Substitutions in a minibinder designed against CheR

Target, from the chemotaxis protein methyltransferase CheR: MSETTPLRVLLVDDNDLAAELLAEFVGIVGHQVHVAGTATEGLALATEHAPQVAIVDIILPDMDGYQLAKRLRAQFGANLLILALSGLPRNADHADDAVFDGWLEKPVDLAALESRLQQAAAERAS

Starting binder, 66 residues: SMFGLAALDSPEDIERALEEIRDMLEARLDELERKGEAPREQPQIREALAYVRGFLEPARRAIAAQ

Folding the sequences together gives this model.
Amino acid sequence: MSETTPLRVLLVDDNDLAAELLAEFVGIVGHQVHVAGTATEGLALATEHAPQVAIVDIILPDMDGYQLAKRLRAQFGANLLILALSGLPRNADHADDAVFDGWLEKPVDLAALESRLQQAAAERAS
Amino acid sequence: SMFGLAALDSPEDIERALEEIRDMLEARLDELERKGEAPREQPQIREALAYVRGFLEPARRAIAAQ
């Protein structure tokens, strides 16, 4: 039986191919996932679906992923876990770094992602 | 979804589908590299291949554990 409490996950990444594969993985491990290729689409899906986790690419075609994360934080507060998705290591000196609850360096370690989502689900159940 | 992996019933079916996707992406990447084409598409395919390969490890492990 699944030990995973389903989460609502938003993935914002403009690499359609990689995003769909990552979304398939997240779905296979038991979560509900919606994918956006732009920050604007991501905000619309967030409003519609009220995600519990957002995985946000730092580089997006229409706005900086830090700005997207700030908007999501303003809308959802501490109830939303916001994870950065980046080809670069985390820059703790960035003015808006604190908006992210975690940092996933590309290519994402799928076992680590599964574990992080399981942890988030367990935290919400307590 | 683009790949339909979540609809598959067994680790063996998921492994087979992933192997097909890997082979297709590798062939695409090899072609683009050989011709020196689509430089922005090449890193996107490499990222997708990393996910396919990362998927294959757990699927194979699940099969071996049976």

The binder's N-terminal loop lay against target E20, L21 and E24. Its second helix ran from target N15 and K106 across a largely hydrophobic surface including L21, F25, I28 and L110. All structures and outcomes here were computed by prediction, and no binding was measured. Substitutions refer to the binder, and each variant was made from and compared with the incumbent, the best design so far.

Variant 1 combined L5E and G54E. Loop residue L5 had packed on target E24 and hydrogen-bonded to it through its backbone, while G54 in helix 2 grazed target L110. Predicted affinity was lower. E54 packed on L110, but E5 made no stable contact, and binder G4 and A6 lost their backbone bonds to E24. Charge repulsion may have displaced the loop.

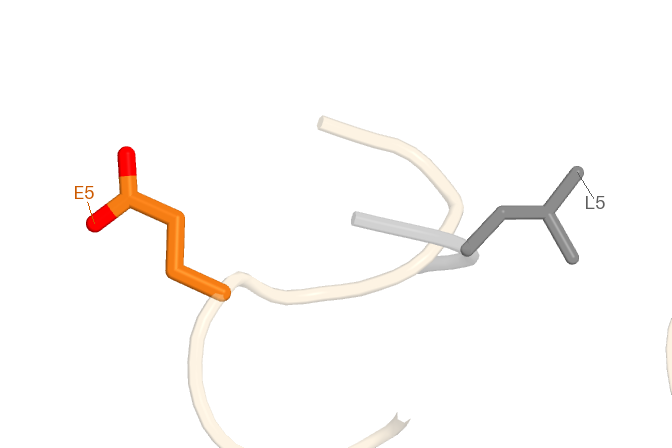
L5E, with the old binder overlaid on the new pose and no target residue near enough to draw; close-ups show old side chains in gray, new in orange and target residues in blue. Throughout, dashed lines are the polar contacts of just the one model drawn; the description keeps to bonds found in a majority of the models.

Variant 2 carried E47T and Y51I in helix 2. E47 had formed a salt bridge with target K106 and a hydrogen bond with N15, and Y51 had contacted target A18, L22, P107 and V108. The modelled interface deteriorated. T47 only brushed N15 and A18, and I51 packed on A18 and L21. Loss of the polar contacts was a plausible cause.

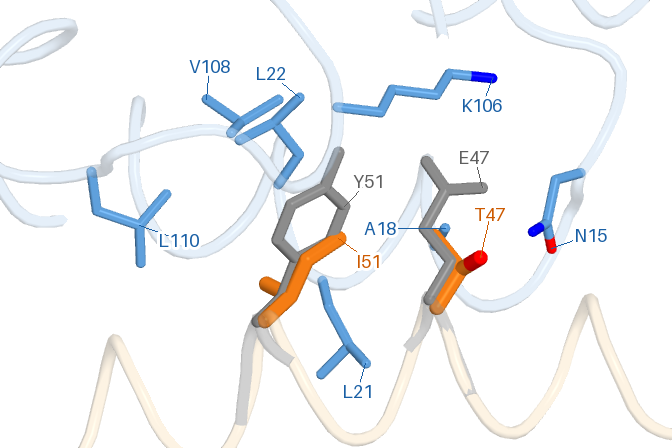
E47T and Y51I among target N15, A18, L21, L22 and K106.

Variant 3 introduced L25F in helix 1 and G54S, where the old residues had scarcely reached target L17 and L110, respectively. Predicted affinity was essentially unchanged. The new phenylalanine packed on target L17 and L21, and the serine on L110, without evident benefit.

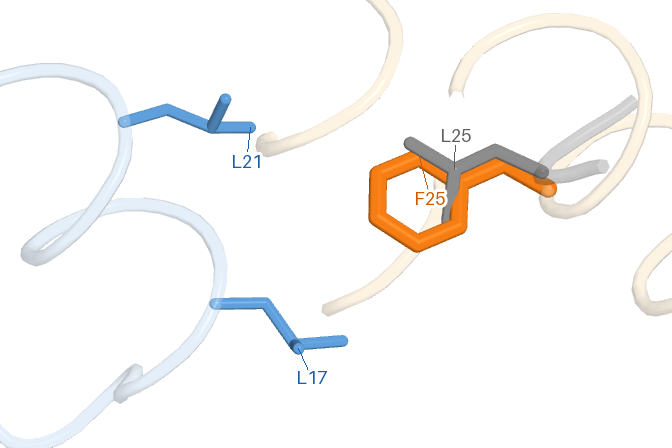
L25F beside target L17 and L21.

In variant 4, E47K and Y51Q replaced the partner of target K106 and the ring against target A18 and L22. This was expected to be a much weaker binder, and it could not be placed reliably. A positive charge facing K106 and a polar amide on a hydrophobic surface could each have contributed.

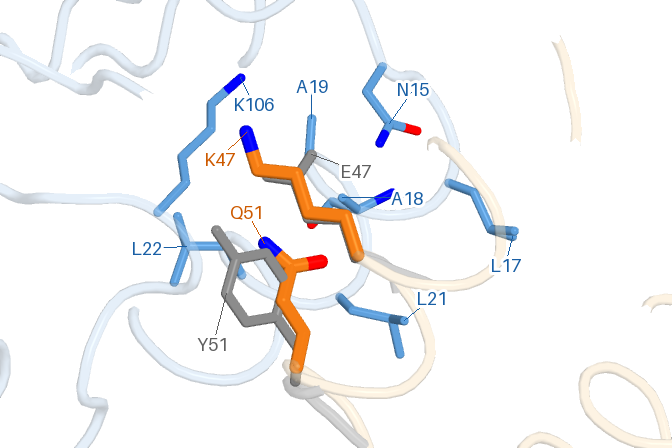
E47K and Y51Q overlaid on the earlier pose, near target N15, A18, L22 and K106.

Variant 5 paired A6L with Y51L. A6 had made only a backbone hydrogen bond to target E24, and Y51 had lain between target L22 and P107. The modelled interface improved, and this became the incumbent. L6 kept the bond and added packing on target G27 and I28, while L51 packed on A18, L21 and L22. Either hydrophobic fit could explain the gain, but tyrosine was evidently dispensable.

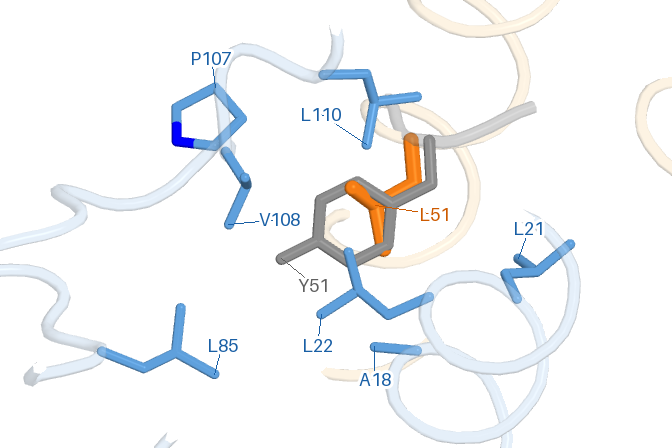
Y51L among target A18, L21, L22, P107, V108 and L110.

Variant 6 tested F3Y, at a loop residue that had packed on target E20 and L21. Predicted affinity stayed about level. Y3 retained that packing, touched E24 and hydrogen-bonded to the backbone of target L17, suggesting that the hydroxyl was accommodated but added little.

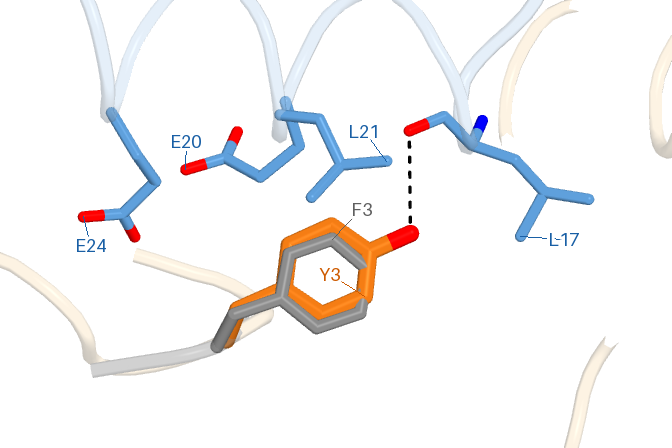
F3Y with target L17, E20, L21 and E24.

Variant 7 repeated F3Y and added Q44M in helix 2, where Q44 had packed on target N15 and made a backbone hydrogen bond with it. The modelled interface was neither better nor worse. Y3 behaved as before and M44 preserved both interactions, so the glutamine amide appeared unnecessary.

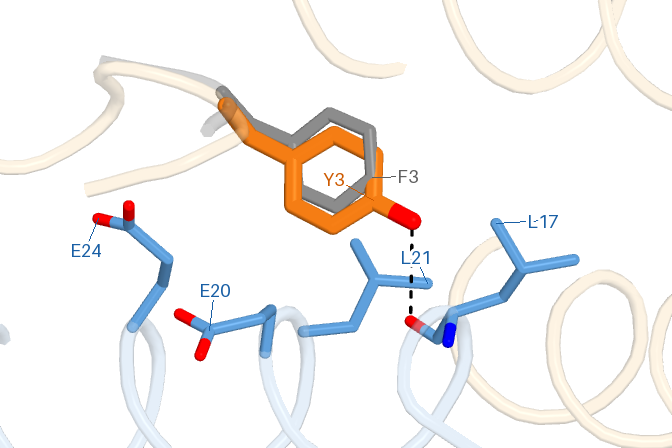
F3Y in the variant with Q44M, beside target L17, E20, L21 and E24.

Variant 8 contained M2Q and F55W. M2 had packed on target E20 and made a backbone bond to it, and F55 in helix 2 had rested on target F25, I28 and L110. The variant was expected to be a stronger binder and replaced the incumbent. Q2 still packed on E20, W55 extended the phenylalanine's contacts to E24, and binder S1 gained packing on E24. The larger ring may have covered the patch more fully, although its effect was not separated from that of M2Q.

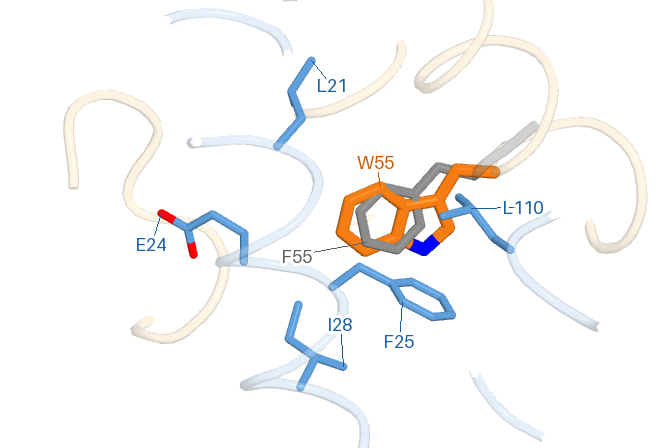
F55W against target L21, E24, F25, I28 and L110.

Variant 9 changed L5, which lay against target E24, by the single substitution L5Q. Predicted affinity was far lower, and no dependable binding pose emerged. Glutamine could have offered the same backbone bond, so the leucine side chain apparently mattered, perhaps by holding the loop in position.

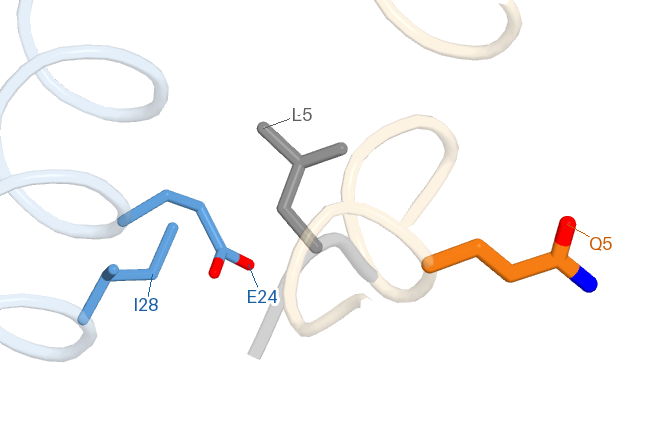
L5Q near target E24 and I28.

In variant 10, F3W enlarged the ring that sat on target E20 and L21. The variant was expected to bind about as strongly as the incumbent. W3 added packing on target L17 and E24 and a hydrogen bond to the L17 backbone. As with tyrosine, the extra contacts brought no clear advantage.

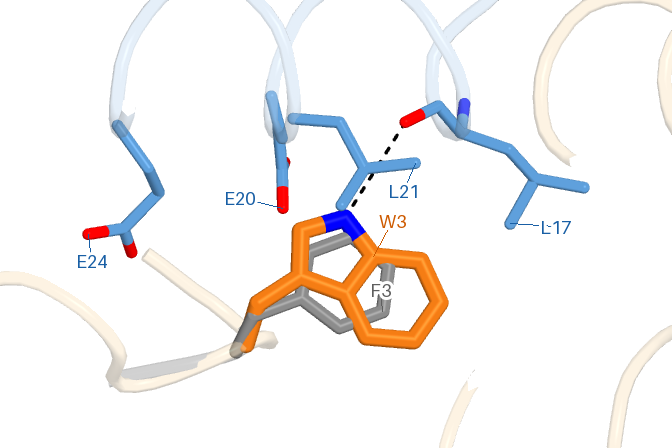
F3W with target L17, E20, L21 and E24.

Variant 11 combined L5I and I21L. L5 had packed on target E24, and I21 in helix 1 had made marginal contact with target L21. The modelled interface deteriorated sharply. The new helix 1 leucine packed on target L21, whereas I5 kept its backbone bond to E24 but lost the packing. Branching close to the backbone may have suited the loop poorly, though I21L could share responsibility.

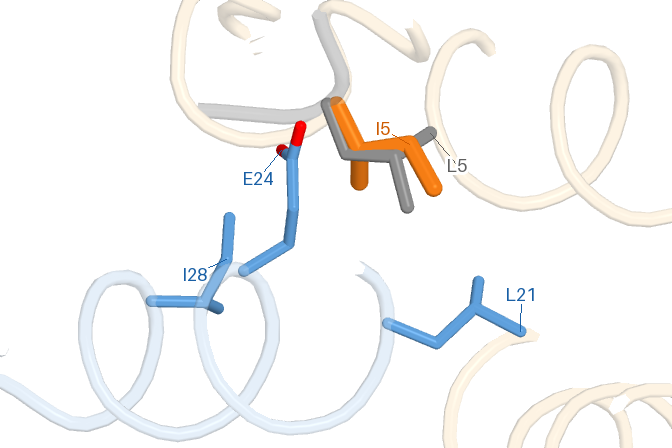
L5I near target L21, E24 and I28.

Variant 12 carried F3L and A48M. F3 had covered target E20 and L21, and A48 in helix 2 had packed on target L17. Predicted affinity was much lower, with no reliable placement of the binder. Loss of the ring, crowding by methionine, or both may have been responsible.

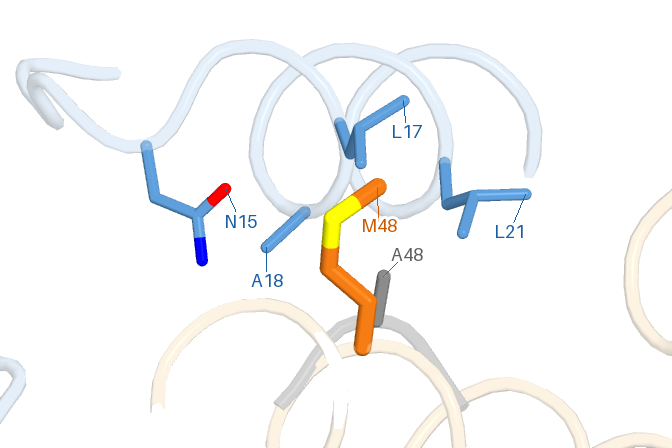
A48M overlaid on the earlier pose, near target N15, L17, A18 and L21.

Variant 13 introduced P58F in helix 2, where proline had made no persistent contact with the target. Predicted affinity was higher, and the variant became the incumbent. F58 packed on target F25, I28 and V29. Binder L51 exchanged contact with target V108 for L21, and W55 gained packing on L21 and a hydrogen bond to its backbone. The ring probably covered unused hydrophobic surface, and removing proline may also have relaxed the helix.

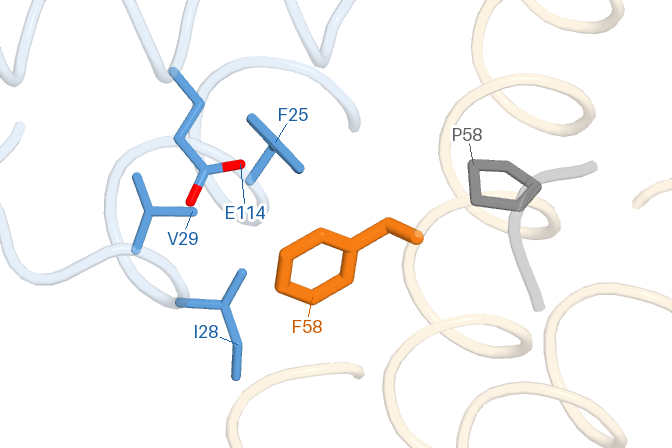
P58F beside target F25, I28, V29 and E114, with the old binder overlaid on the new pose.

Variant 14 paired Q2D with F3S. Q2 had hydrogen-bonded to target E20, and F3 had packed on E20 and L21. A much weaker binder was expected. D2 hardly reached E20, S3 had no lasting contact, and binder G4 and L6 lost their backbone bonds to target E24. Removing the ring and placing an acid near E20 could both have loosened the loop.

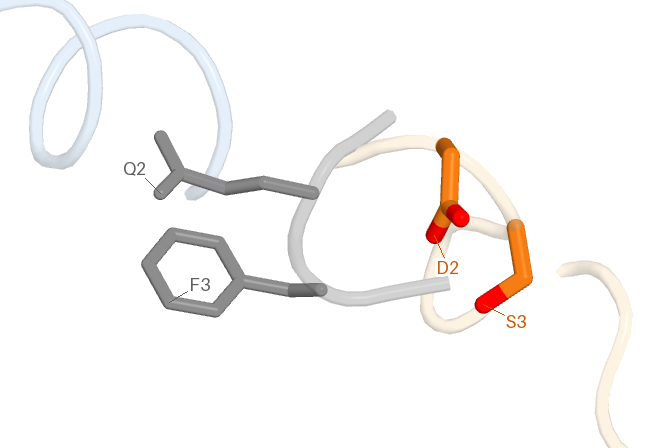
Q2D and F3S, with the old binder overlaid on the new pose and no target residue near enough to draw.

Variant 15 applied F3Q alone to the residue covering target E20 and L21. The modelled interface deteriorated greatly. Q3 only skimmed E20 and E24 and no longer packed on L21, and a new contact between binder L25 and target L17 did not compensate. Together with the other substitutions here, this pointed to a need for an aromatic ring.

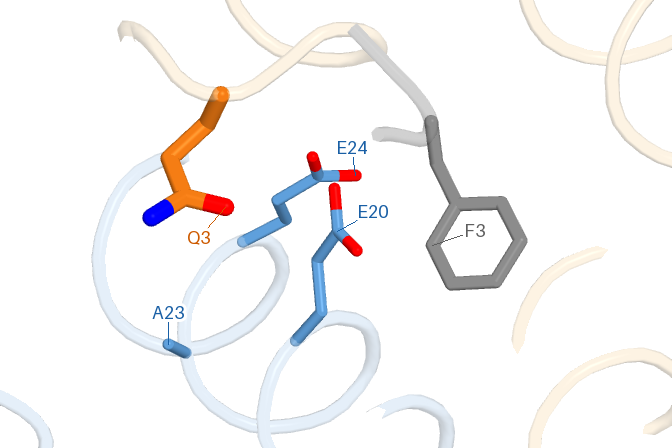
F3Q near target E20, A23 and E24, with the old binder overlaid on the new pose.

Variant 16 combined L5M and F58M, replacing the leucine on target E24 and the ring on target F25, I28 and V29. Predicted affinity was lower. M5 kept the leucine's contacts, but M58 left I28 and V29 for L110 and A111 while still touching F25, and binder W55 lost its bond to the target L21 backbone. The altered packing at position 58 was a likely, though unisolated, cause.

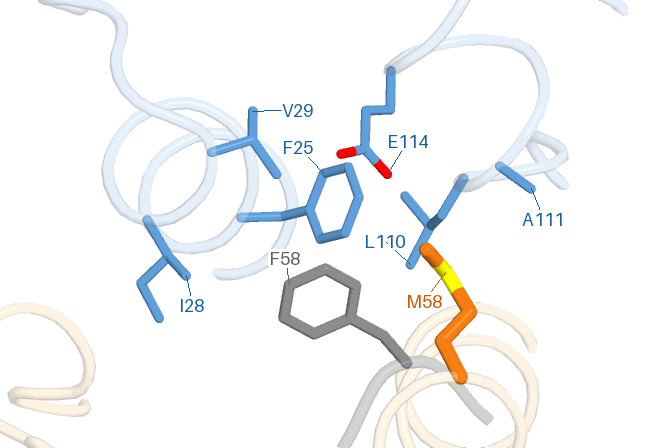
F58M among target F25, I28, V29, L110 and A111.

The best design overall was variant 13, carrying M2Q, A6L, Y51L, F55W and P58F. Its interface was modelled with confidence, and it was expected to be a far stronger binder than the starting design.

Final sequence: SQFGLLALDSPEDIERALEEIRDMLEARLDELERKGEAPREQPQIREALALVRGWLEFARRAIAAQ

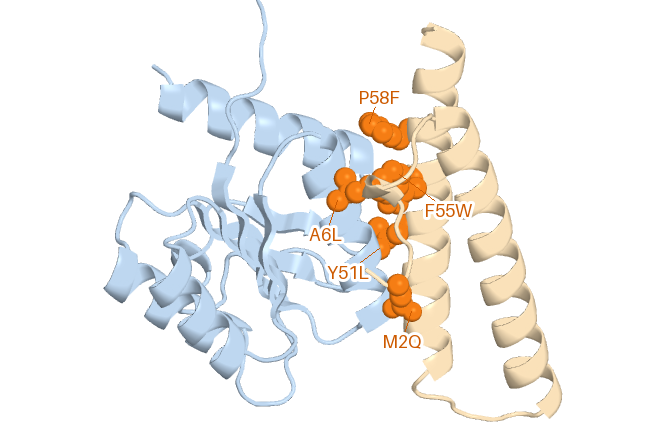
The final complex, with the target in pale blue, the binder in pale orange and side chains that differ from the start as orange spheres.

The predictions favored a binder whose N-terminal loop presented its backbone at positions 4 to 6 to target E24, with an aromatic residue (F, Y or W) at position 3 over E20 and L21 and leucine at position 5. On helix 2 they favored hydrophobic coverage: L51 on target A18, L21 and L22, W55 on F25, I28 and L110, and F58 on F25, I28 and V29. Support for L51 and W55, as for Q2 and L6, came from paired substitutions. Glutamate at position 47, facing target K106 and N15, and alanine at 48 appeared worth retaining on similarly indirect evidence. The changes to avoid, according to the predictions, were loss of the ring at position 3, replacement of L5 and, less certainly, acids in the loop beside target E20 and E24 or a polar residue at position 51.